The target was a DsrE/DsrF-like family protein: MKVIFHILELNKWQTNIQNIRDLLSNDAEAEIEVIVGSDAACLFGKYSGIDFDDLLNNPKVRITISKFGLENNNLDSTFLPAGVHVDDYIITRVAKLQHEGYAYIRL

The starting binder was a nanobody, numbered sequentially along its chain: QLQLVESGGGLVQAGGSLRLSCTASGSTSLWGWFRQGPGKEREFVAVILMKTGRIYYVDSVKGRFTISRDNAKNTLYLQMNSLKSEDTAVYYCAAIDAADPPGIFYWGKGTRVTVSS

Predicted complex (target, then binder):
């Protein structure tokens, strides 16, 4: 199973993370693309107190943060922990993944 | 290094109100509240994004909790009304330092809120 979790709202991060964990518990072979944009980007930083180390350490999970989401809040890639990716063209990435057969989920 | 000092926690009956305060030693770009209930992971409560003025609340507190600030005192407030037992937690002030790239999260030591029936 190939799934995109698109997180745009800062207050939805916990719901998304829990659903990703639930999906992985049902299908350990699932390929998960976590795409974070807008103000939600502000919660994926170092020392945020949000524990997603299990997702960062899972080779089937890729987390990509919108460069615009960071810059709009005066942040850059140095805010993010190792293993988190930054992309200039997040919409293009979403479209490419859907073309590759990824299901799209926005909670 | 940004310092954050919370106050205003205490014991309150269900349906009651409390106001939490957080004084910052410097400029913030994200400023808000997280909480950790007994046996639970720390969770988002409310934040303000200082550049845009946009405010976010977790769904369970919408309509009951209000963030506000006093710029002269460099202080953020959380007005908590209609408190429920599930609001019992240690409340942490958190902020991203506006003046220091790379901009990392800073945390207060927390203030305890206990809501009794």
């Amino acid at each position: 199973m190939k799934v995109i979790f698109h997180i745009l709202e800062l207050n939805k991060w916990q719901t998304n993370i829990q659903n990703i964990r639930d999906l992985l518990s049902n299908d350990a072979e699932a390929e998960i693309e976590v795409i974070v944009g807008s103000d939600a980007a502000c919660l994926f930083g170092k020392y945020s107190g949000i524990d997603f180390d299990d997702l960062l350490n899972n080779p089937k999970v890729r987390i990509t943060i919108s460069k615009f989401g960071l810059e709009n809040n005066n942040l850059d890639s140095t805010f993010l922990p190792a293993g988190v990716h930054v992309d200039d063209y997040i919409i293009t990435r979403v479209a490419k993944l859907q073309h590759e057969g990824y299901a799209y989920i926005r909670l | 290094q940004l310092q954050l000092v919370e106050s205003g926690g205490g014991l309150v009956q269900a349906g009651g109100s409390l106001r939490l305060s957080c004084t910052a030693s410097g400029s913030t770009s994200l400023w808000g509240w997280f909480r950790q209930g007994p046996g639970k992971e720390r969770e988002f409560v409310a934040v303000i994004l200082m550049k845009t003025g946009r405010i976010y609340y977790v769904d369970s507190v919408k309509g009951r909790f209000t963030i506000s600030r006093d710029n002269a005192k460099n202080t953020l407030y959380l007005q908590m009304n209609s408190l429920k037992s599930e609001d019992t937690a240690v409340y942490y002030c958190a902020a991203i330092d506006a003046a220091d790239p790379p901009g990392i999260f800073y945390w207060g030591k927390g203030t305890r809120v206990t809501v009794s029936s």

No experiment stands behind these structures or binding outcomes; all are computed predictions.

## Design 1: S29Y and F105S

In the prediction, the S29Y and F105S swaps seemed to hurt badly. Binder Ser29 had made no lasting contact, whereas Phe105 had rested against target Tyr47, Ser48 and Phe79. The variant could not be placed reliably on the target. Loss of the aromatic ring was a plausible cause, but the pair did not separate the effects. The start remained the working design.

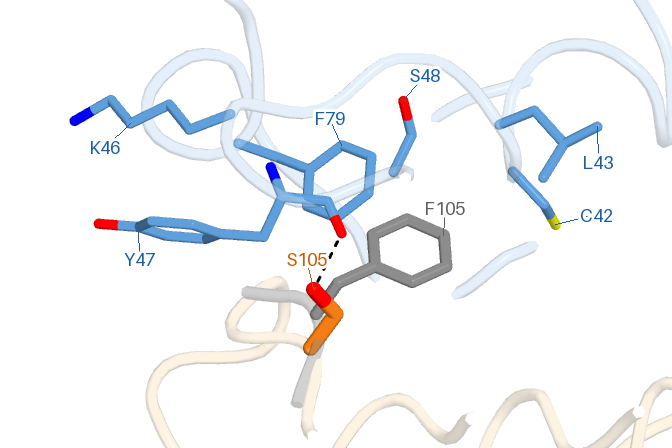
F105S is shown with the old side chain gray, the new one orange, and target residues including Tyr47, Ser48 and Phe79 blue. In every panel, a dashed line is a polar contact in that particular model; some don't hold up in repeat predictions, and the text doesn't count them.

## Design 2: P101S

Variant P101S was modelled as about equivalent to the working design and was not kept. Neither proline nor serine held a steady contact, and a new one between binder Arg42 and target Gly49 brought no evident advantage.

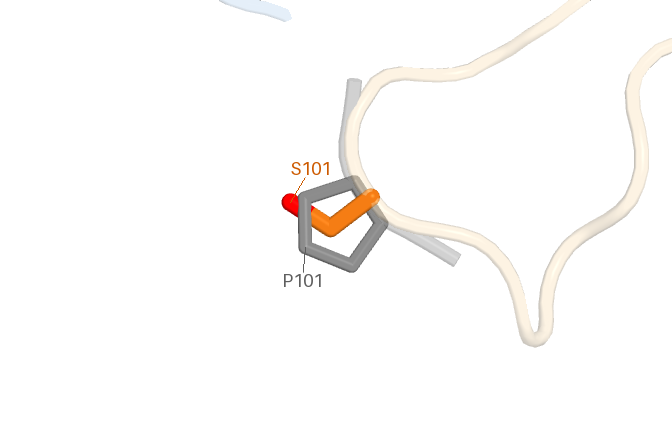
P101S is shown with no target residue near enough to draw.

## Design 3: Y56W and P102M

With Y56W and P102M included, the binder was predicted to fall far short of the working design. Binder Tyr56 had lain against target Leu10, Asn11 and Asp39, hydrogen bonding to the last, while binder Pro102 had met target Thr78. No dependable pose emerged. Tryptophan is bulkier than tyrosine and lacks its hydroxyl, but either swap could have been responsible.

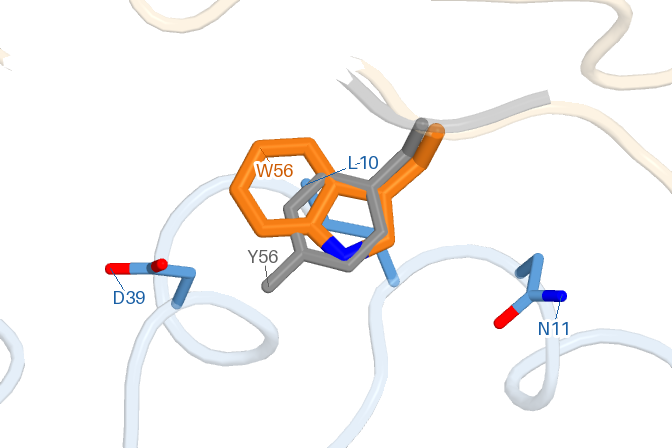
Y56W is shown beside target Leu10, Asn11 and Asp39.

## Design 4: P102R

Once P102R was made, binding was expected to stay level with the working design. Proline had sat against target Thr78, and arginine only grazed Thr78 and Phe79. The position apparently had room for a long, charged side chain, but the working design stayed as it was.

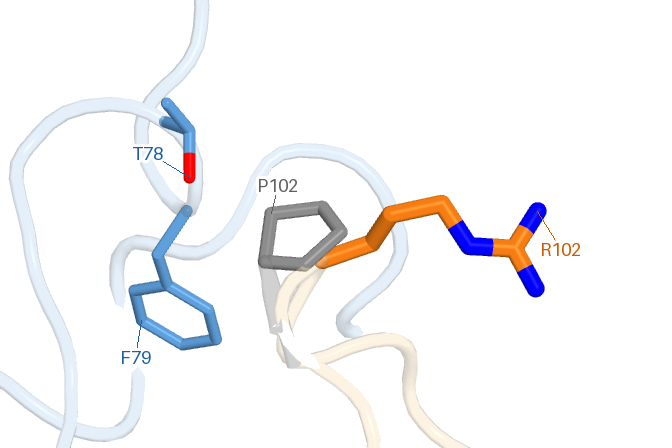
P102R is shown near target Thr78 and Phe79.

## Design 5: F105S

The F105S swap alone seemed to hurt predicted binding. Serine still met target Tyr47 but no longer reached Ser48 or Phe79, and binder Ile104 lost its own contact with target Tyr47. A small polar side chain probably could not replace the broad surface that a phenyl ring offers to aromatic neighbours.

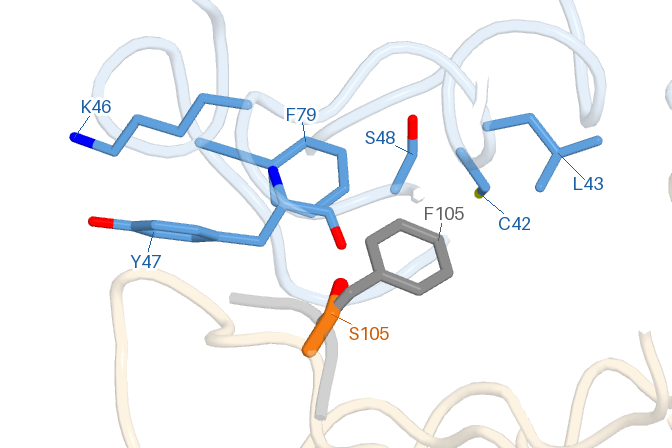
F105S is shown among target residues including Tyr47, Ser48 and Phe79.

## Design 6: K51T

Variant K51T behaved in the model much like the working design. Lysine had hydrogen bonded to target Asn74 and the backbone of Asn72, while the shorter threonine only brushed Asn74. Those bonds may have been worth little, as often happens when water competes for polar groups. Lysine stayed.

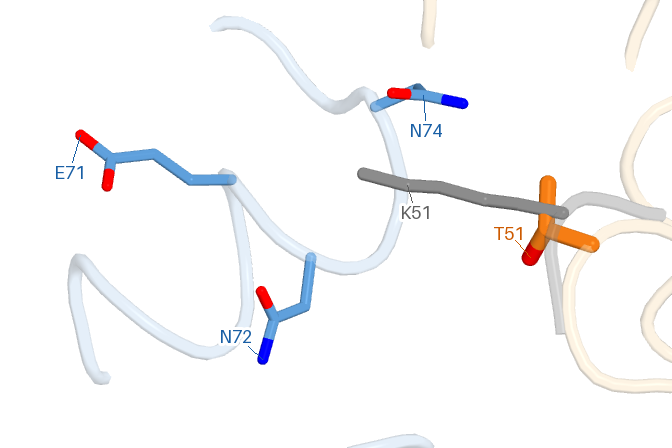
K51T is shown beside target Glu71, Asn72 and Asn74.

## Design 7: S29G and L30I

With S29G and L30I included, the binder was predicted to track the working design closely. Binder position 29 still had no steady partner. Binder Leu30 had skimmed target Leu10 and Cys42, and isoleucine settled more firmly on Cys42, without a net benefit for the pair. Neither swap was kept.

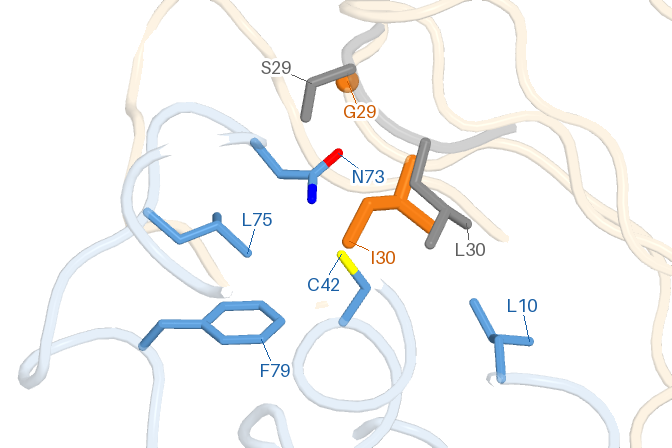
L30I and S29G are shown with target residues including Leu10 and Cys42.

## Design 8: Y56F

Once Y56F was introduced, binding was expected to drop sharply, and no trustworthy pose was found. Phenylalanine retains the ring that had covered target Leu10, Asn11 and Asp39 but lacks the hydroxyl. This suggested that the hydrogen bond to target Asp39 was an anchor, a reading also consistent with the tryptophan in design 3.

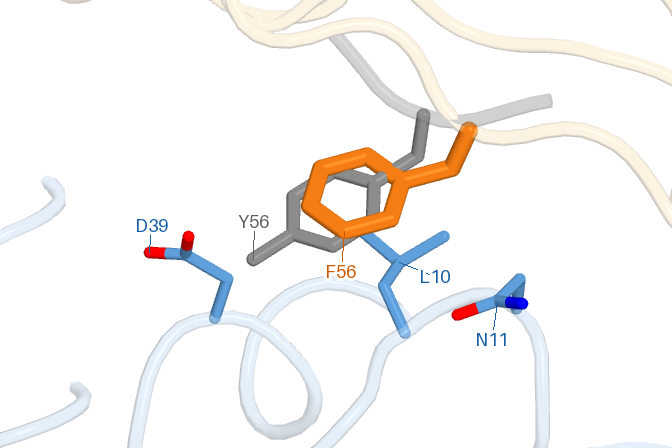
Y56F is shown beside target Leu10, Asn11 and Asp39.

## Design 9: I96K

The I96K swap seemed to help predicted binding, and it entered the working design. Isoleucine had leaned on target Phe79, whereas lysine hydrogen bonded to the backbone of target Cys42 and Phe44. Its flexible chain probably delivered an amino group to carbonyl oxygens that a hydrocarbon could not satisfy. Binder Leu49 also gained contact with target Cys42, and binder Ile104 with target Phe79.

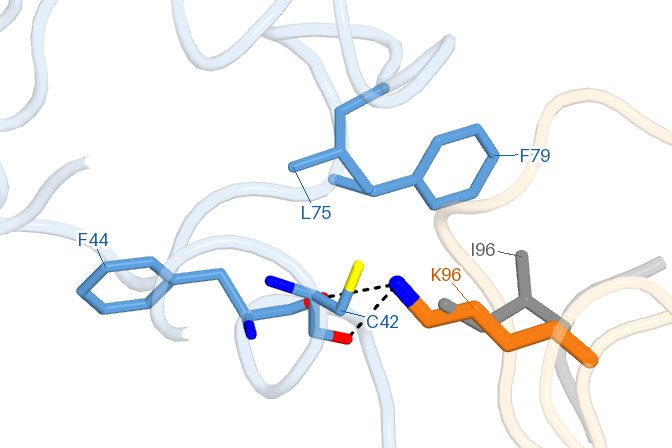
I96K is shown with target Cys42, Phe44, Leu75 and Phe79.

## Design 10: L30D

Variant L30D was modelled as a poorer binder than the working design. Aspartate touched target Cys42 as leucine had, but binder Lys96 lost its bond to the backbone of target Phe44, and binder Phe105 left target Gly45. Since isoleucine had been tolerated here, the negative charge was the likely disturbance.

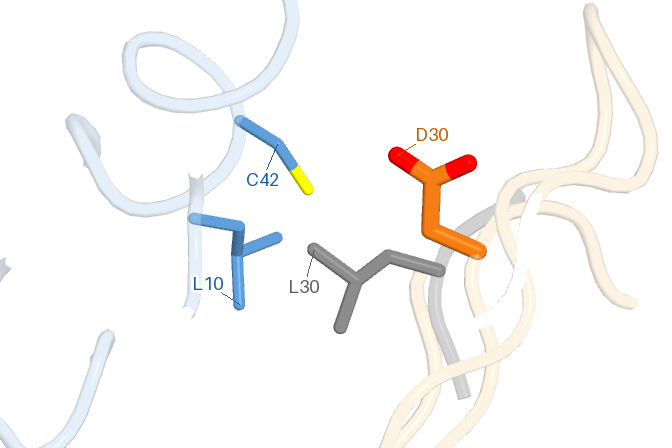
L30D is shown near target Leu10 and Cys42.

## Design 11: P102L

With P102L included, the binder was predicted to underperform the working design by a wide margin. Proline had made only glancing contact with target Leu75, yet the leucine variant had no reliable pose. The contacts did not explain this, and the earlier tolerance of arginine argued against a simple need for proline or for small size.

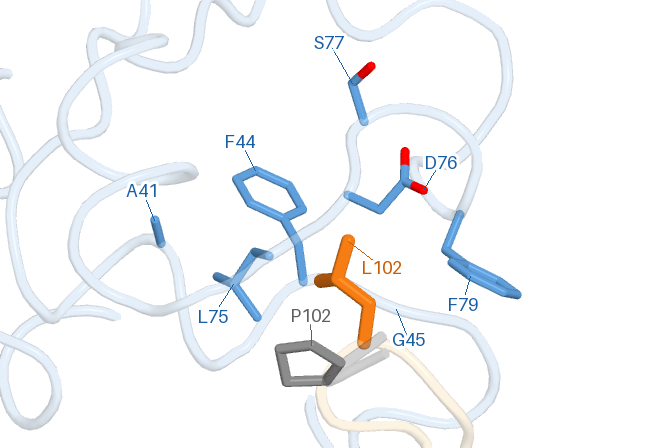
P102L is shown among target residues including Leu75, Asp76 and Phe79.

## Design 12: R54Y and P102M

Once R54Y and P102M were combined, binding was expected to decrease greatly, and the complex could not be modelled with confidence. Binder Arg54 had formed a salt bridge with target Asp39, which neutral tyrosine cannot do, while binder Pro102 had just reached target Leu75. Neither swap was tested alone, so the loss could not be assigned.

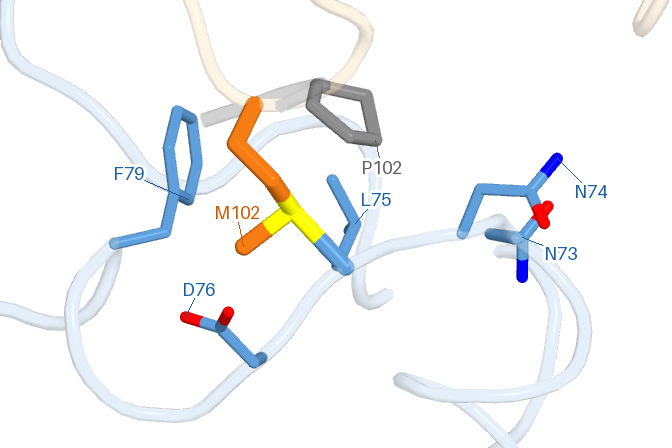
P102M is shown with target residues including Asn74, Leu75 and Phe79.

## Design 13: P101A

The P101A swap seemed to help in the prediction and joined I96K in the working design. Proline had lightly touched target Asp76, and alanine brushed Asn74, Leu75 and Asp76. Such faint contacts explained little. Replacing proline frees the backbone and its amide, which may have suited this loop, although serine had brought no gain in the starting binder.

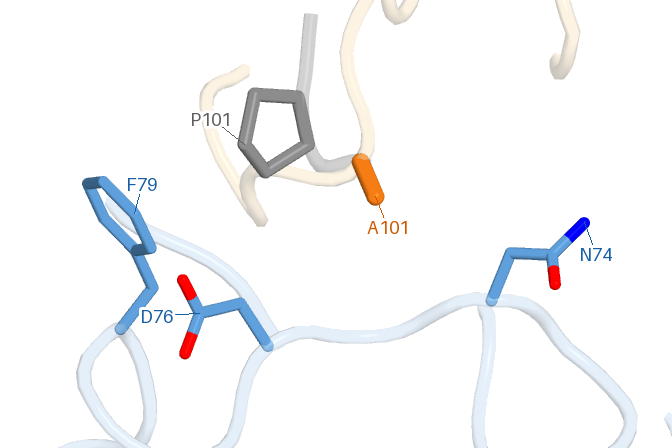
P101A is shown near target Asn74, Asp76 and Phe79.

## Design 14: A101S and P102R

The variant with A101S and P102R was computed to be about equivalent to the working design and was set aside. Binder Ser101 made firmer contact than alanine, meeting target Asn74 and bonding backbone to backbone with target Asp76. Arginine lay against target Phe79, as proline had. The salt bridge from binder Asp59 to target Lys12 disappeared, so gains and losses may have cancelled.

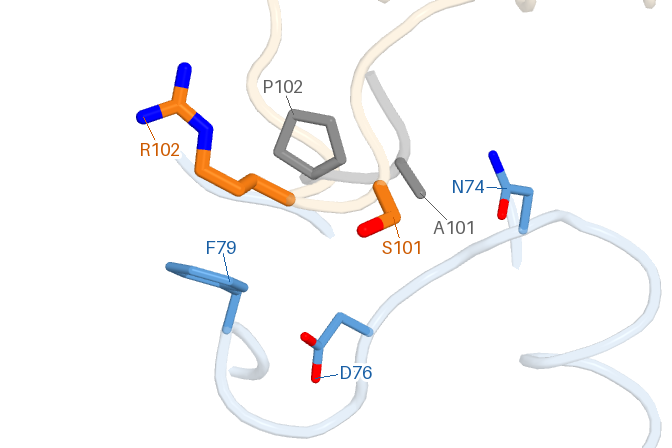
A101S and P102R are shown with target Asn74, Asp76 and Phe79.

## Design 15: K96I and I104E

With K96I and I104E included, the binder was predicted to underperform the working design. Binder position 96 traded its bonds to the backbone of target Cys42 and Phe44 for nonpolar contact with Leu75 and Phe79. Binder Glu104 kept target Tyr47 but lost Phe79.

Elsewhere, binder Pro102 and Phe105 gained contacts, while Leu30, Phe34 and Leu49 lost some. The result agreed with design 9, though a carboxylate beside aromatic residues may also have been costly.

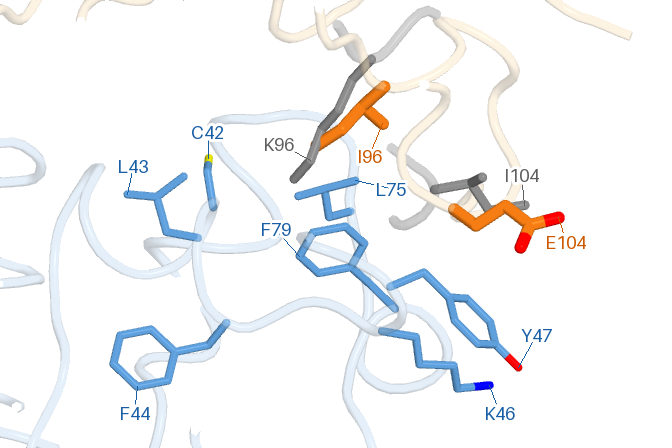
K96I and I104E are shown with target residues including Cys42, Phe44, Tyr47 and Phe79.

## Design 16: I104Q and F105Y

Once I104Q and F105Y were made, binding was expected to decrease. Binder Gln104 stayed on target Tyr47 but exchanged Phe79 for Lys46. Binder Tyr105 kept most of the ring's contacts, losing target Gly45 and adding a hydrogen bond to the backbone of Cys42. Binder Phe34 and Asp59 parted from target Gly49 and Lys12, respectively. Added polarity apparently did not repay these losses, though neither swap was isolated.

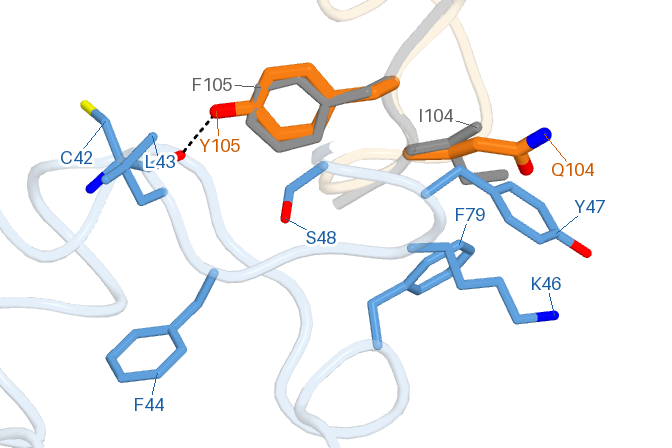
F105Y and I104Q are shown with target residues including Cys42, Lys46, Tyr47 and Phe79.

## Design 17: A101S

The A101S swap seemed to do little to predicted binding. Alanine's faint contacts with target Asn74, Leu75 and Asp76 vanished, and binder Phe34 left target Ile50. Direct contact from binder position 101 therefore looked dispensable. Alanine stayed.

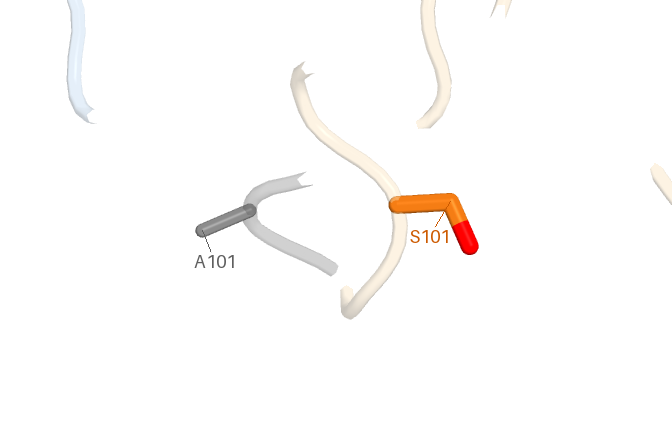
A101S is shown with the old binder laid onto the new pose and no target residue near enough to draw.

## Design 18: W31L

Variant W31L behaved in the model as an equal of the working design, which was left unchanged. Neither tryptophan nor leucine steadily engaged the target, which probably explained why shrinking this side chain mattered so little.

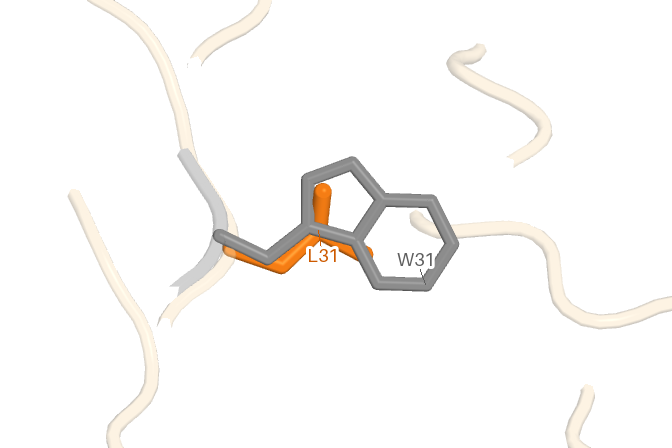
W31L is shown with no target residue close enough to appear.

## Design 19: W31L and P102R

With W31L and P102R included, the binder was predicted to outbind the working design, and both were kept. Binder position 31 still made no steady contact, while Arg102 retained proline's contact with target Phe79 and added Thr78. Binder Lys51 gained a hydrogen bond to the backbone of target Asn72, and binder Leu30 left target Cys42.

Arginine's longer reach may have contributed. However, P102R had given no advantage in designs 4 and 14, nor W31L alone, so the gain appeared to depend on the combination.

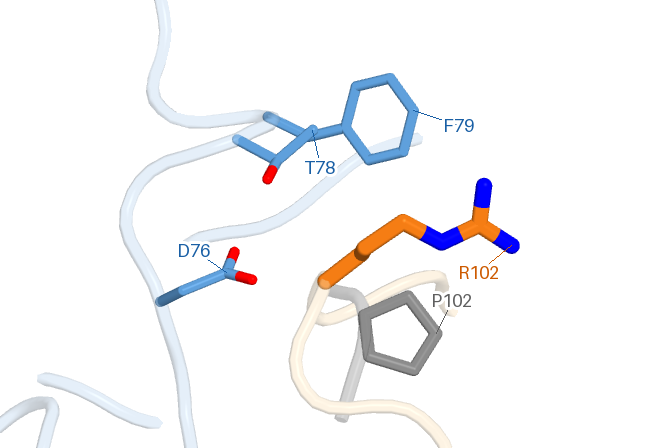
P102R is shown beside target Asp76, Thr78 and Phe79.

## What the predictions favored

Design 19 was the best overall, carrying W31L, I96K, P101A and P102R: QLQLVESGGGLVQAGGSLRLSCTASGSTSLLGWFRQGPGKEREFVAVILMKTGRIYYVDSVKGRFTISRDNAKNTLYLQMNSLKSEDTAVYYCAAKDAADARGIFYWGKGTRVTVSS

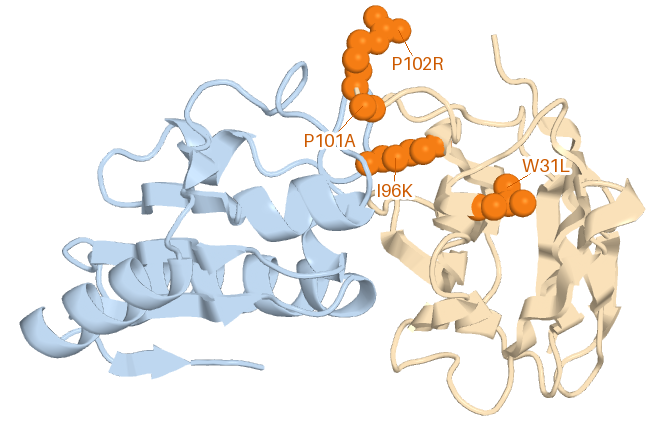
The whole final complex is shown with the target pale blue, the binder pale orange and the side chains that differ from the start as orange spheres.

This binder was predicted to bind far better than the start, with moderate confidence in its modelled interface.

The predictions favored tyrosine at binder position 56, with its ring on target Leu10 and Asn11 and its hydroxyl available to Asp39. They favored lysine at binder position 96, donating hydrogen bonds to the backbone of target Cys42 and Phe44. At binder positions 104 and 105, they favored isoleucine and phenylalanine, presenting nonpolar surface around target Tyr47 and Phe79. The salt bridge from binder Arg54 to target Asp39 also looked worth preserving, though it was never tested alone. Alanine at binder position 101 and arginine at 102, the latter alongside Leu31, were preferences that appeared to depend on context.

On the binder, the predictions argued against removing the hydroxyl at 56, shrinking 105 to serine, or placing aspartate at 30 or leucine at 102. Methionine at 102 and polar residues at 104 were also suspect, but only on the evidence of paired swaps.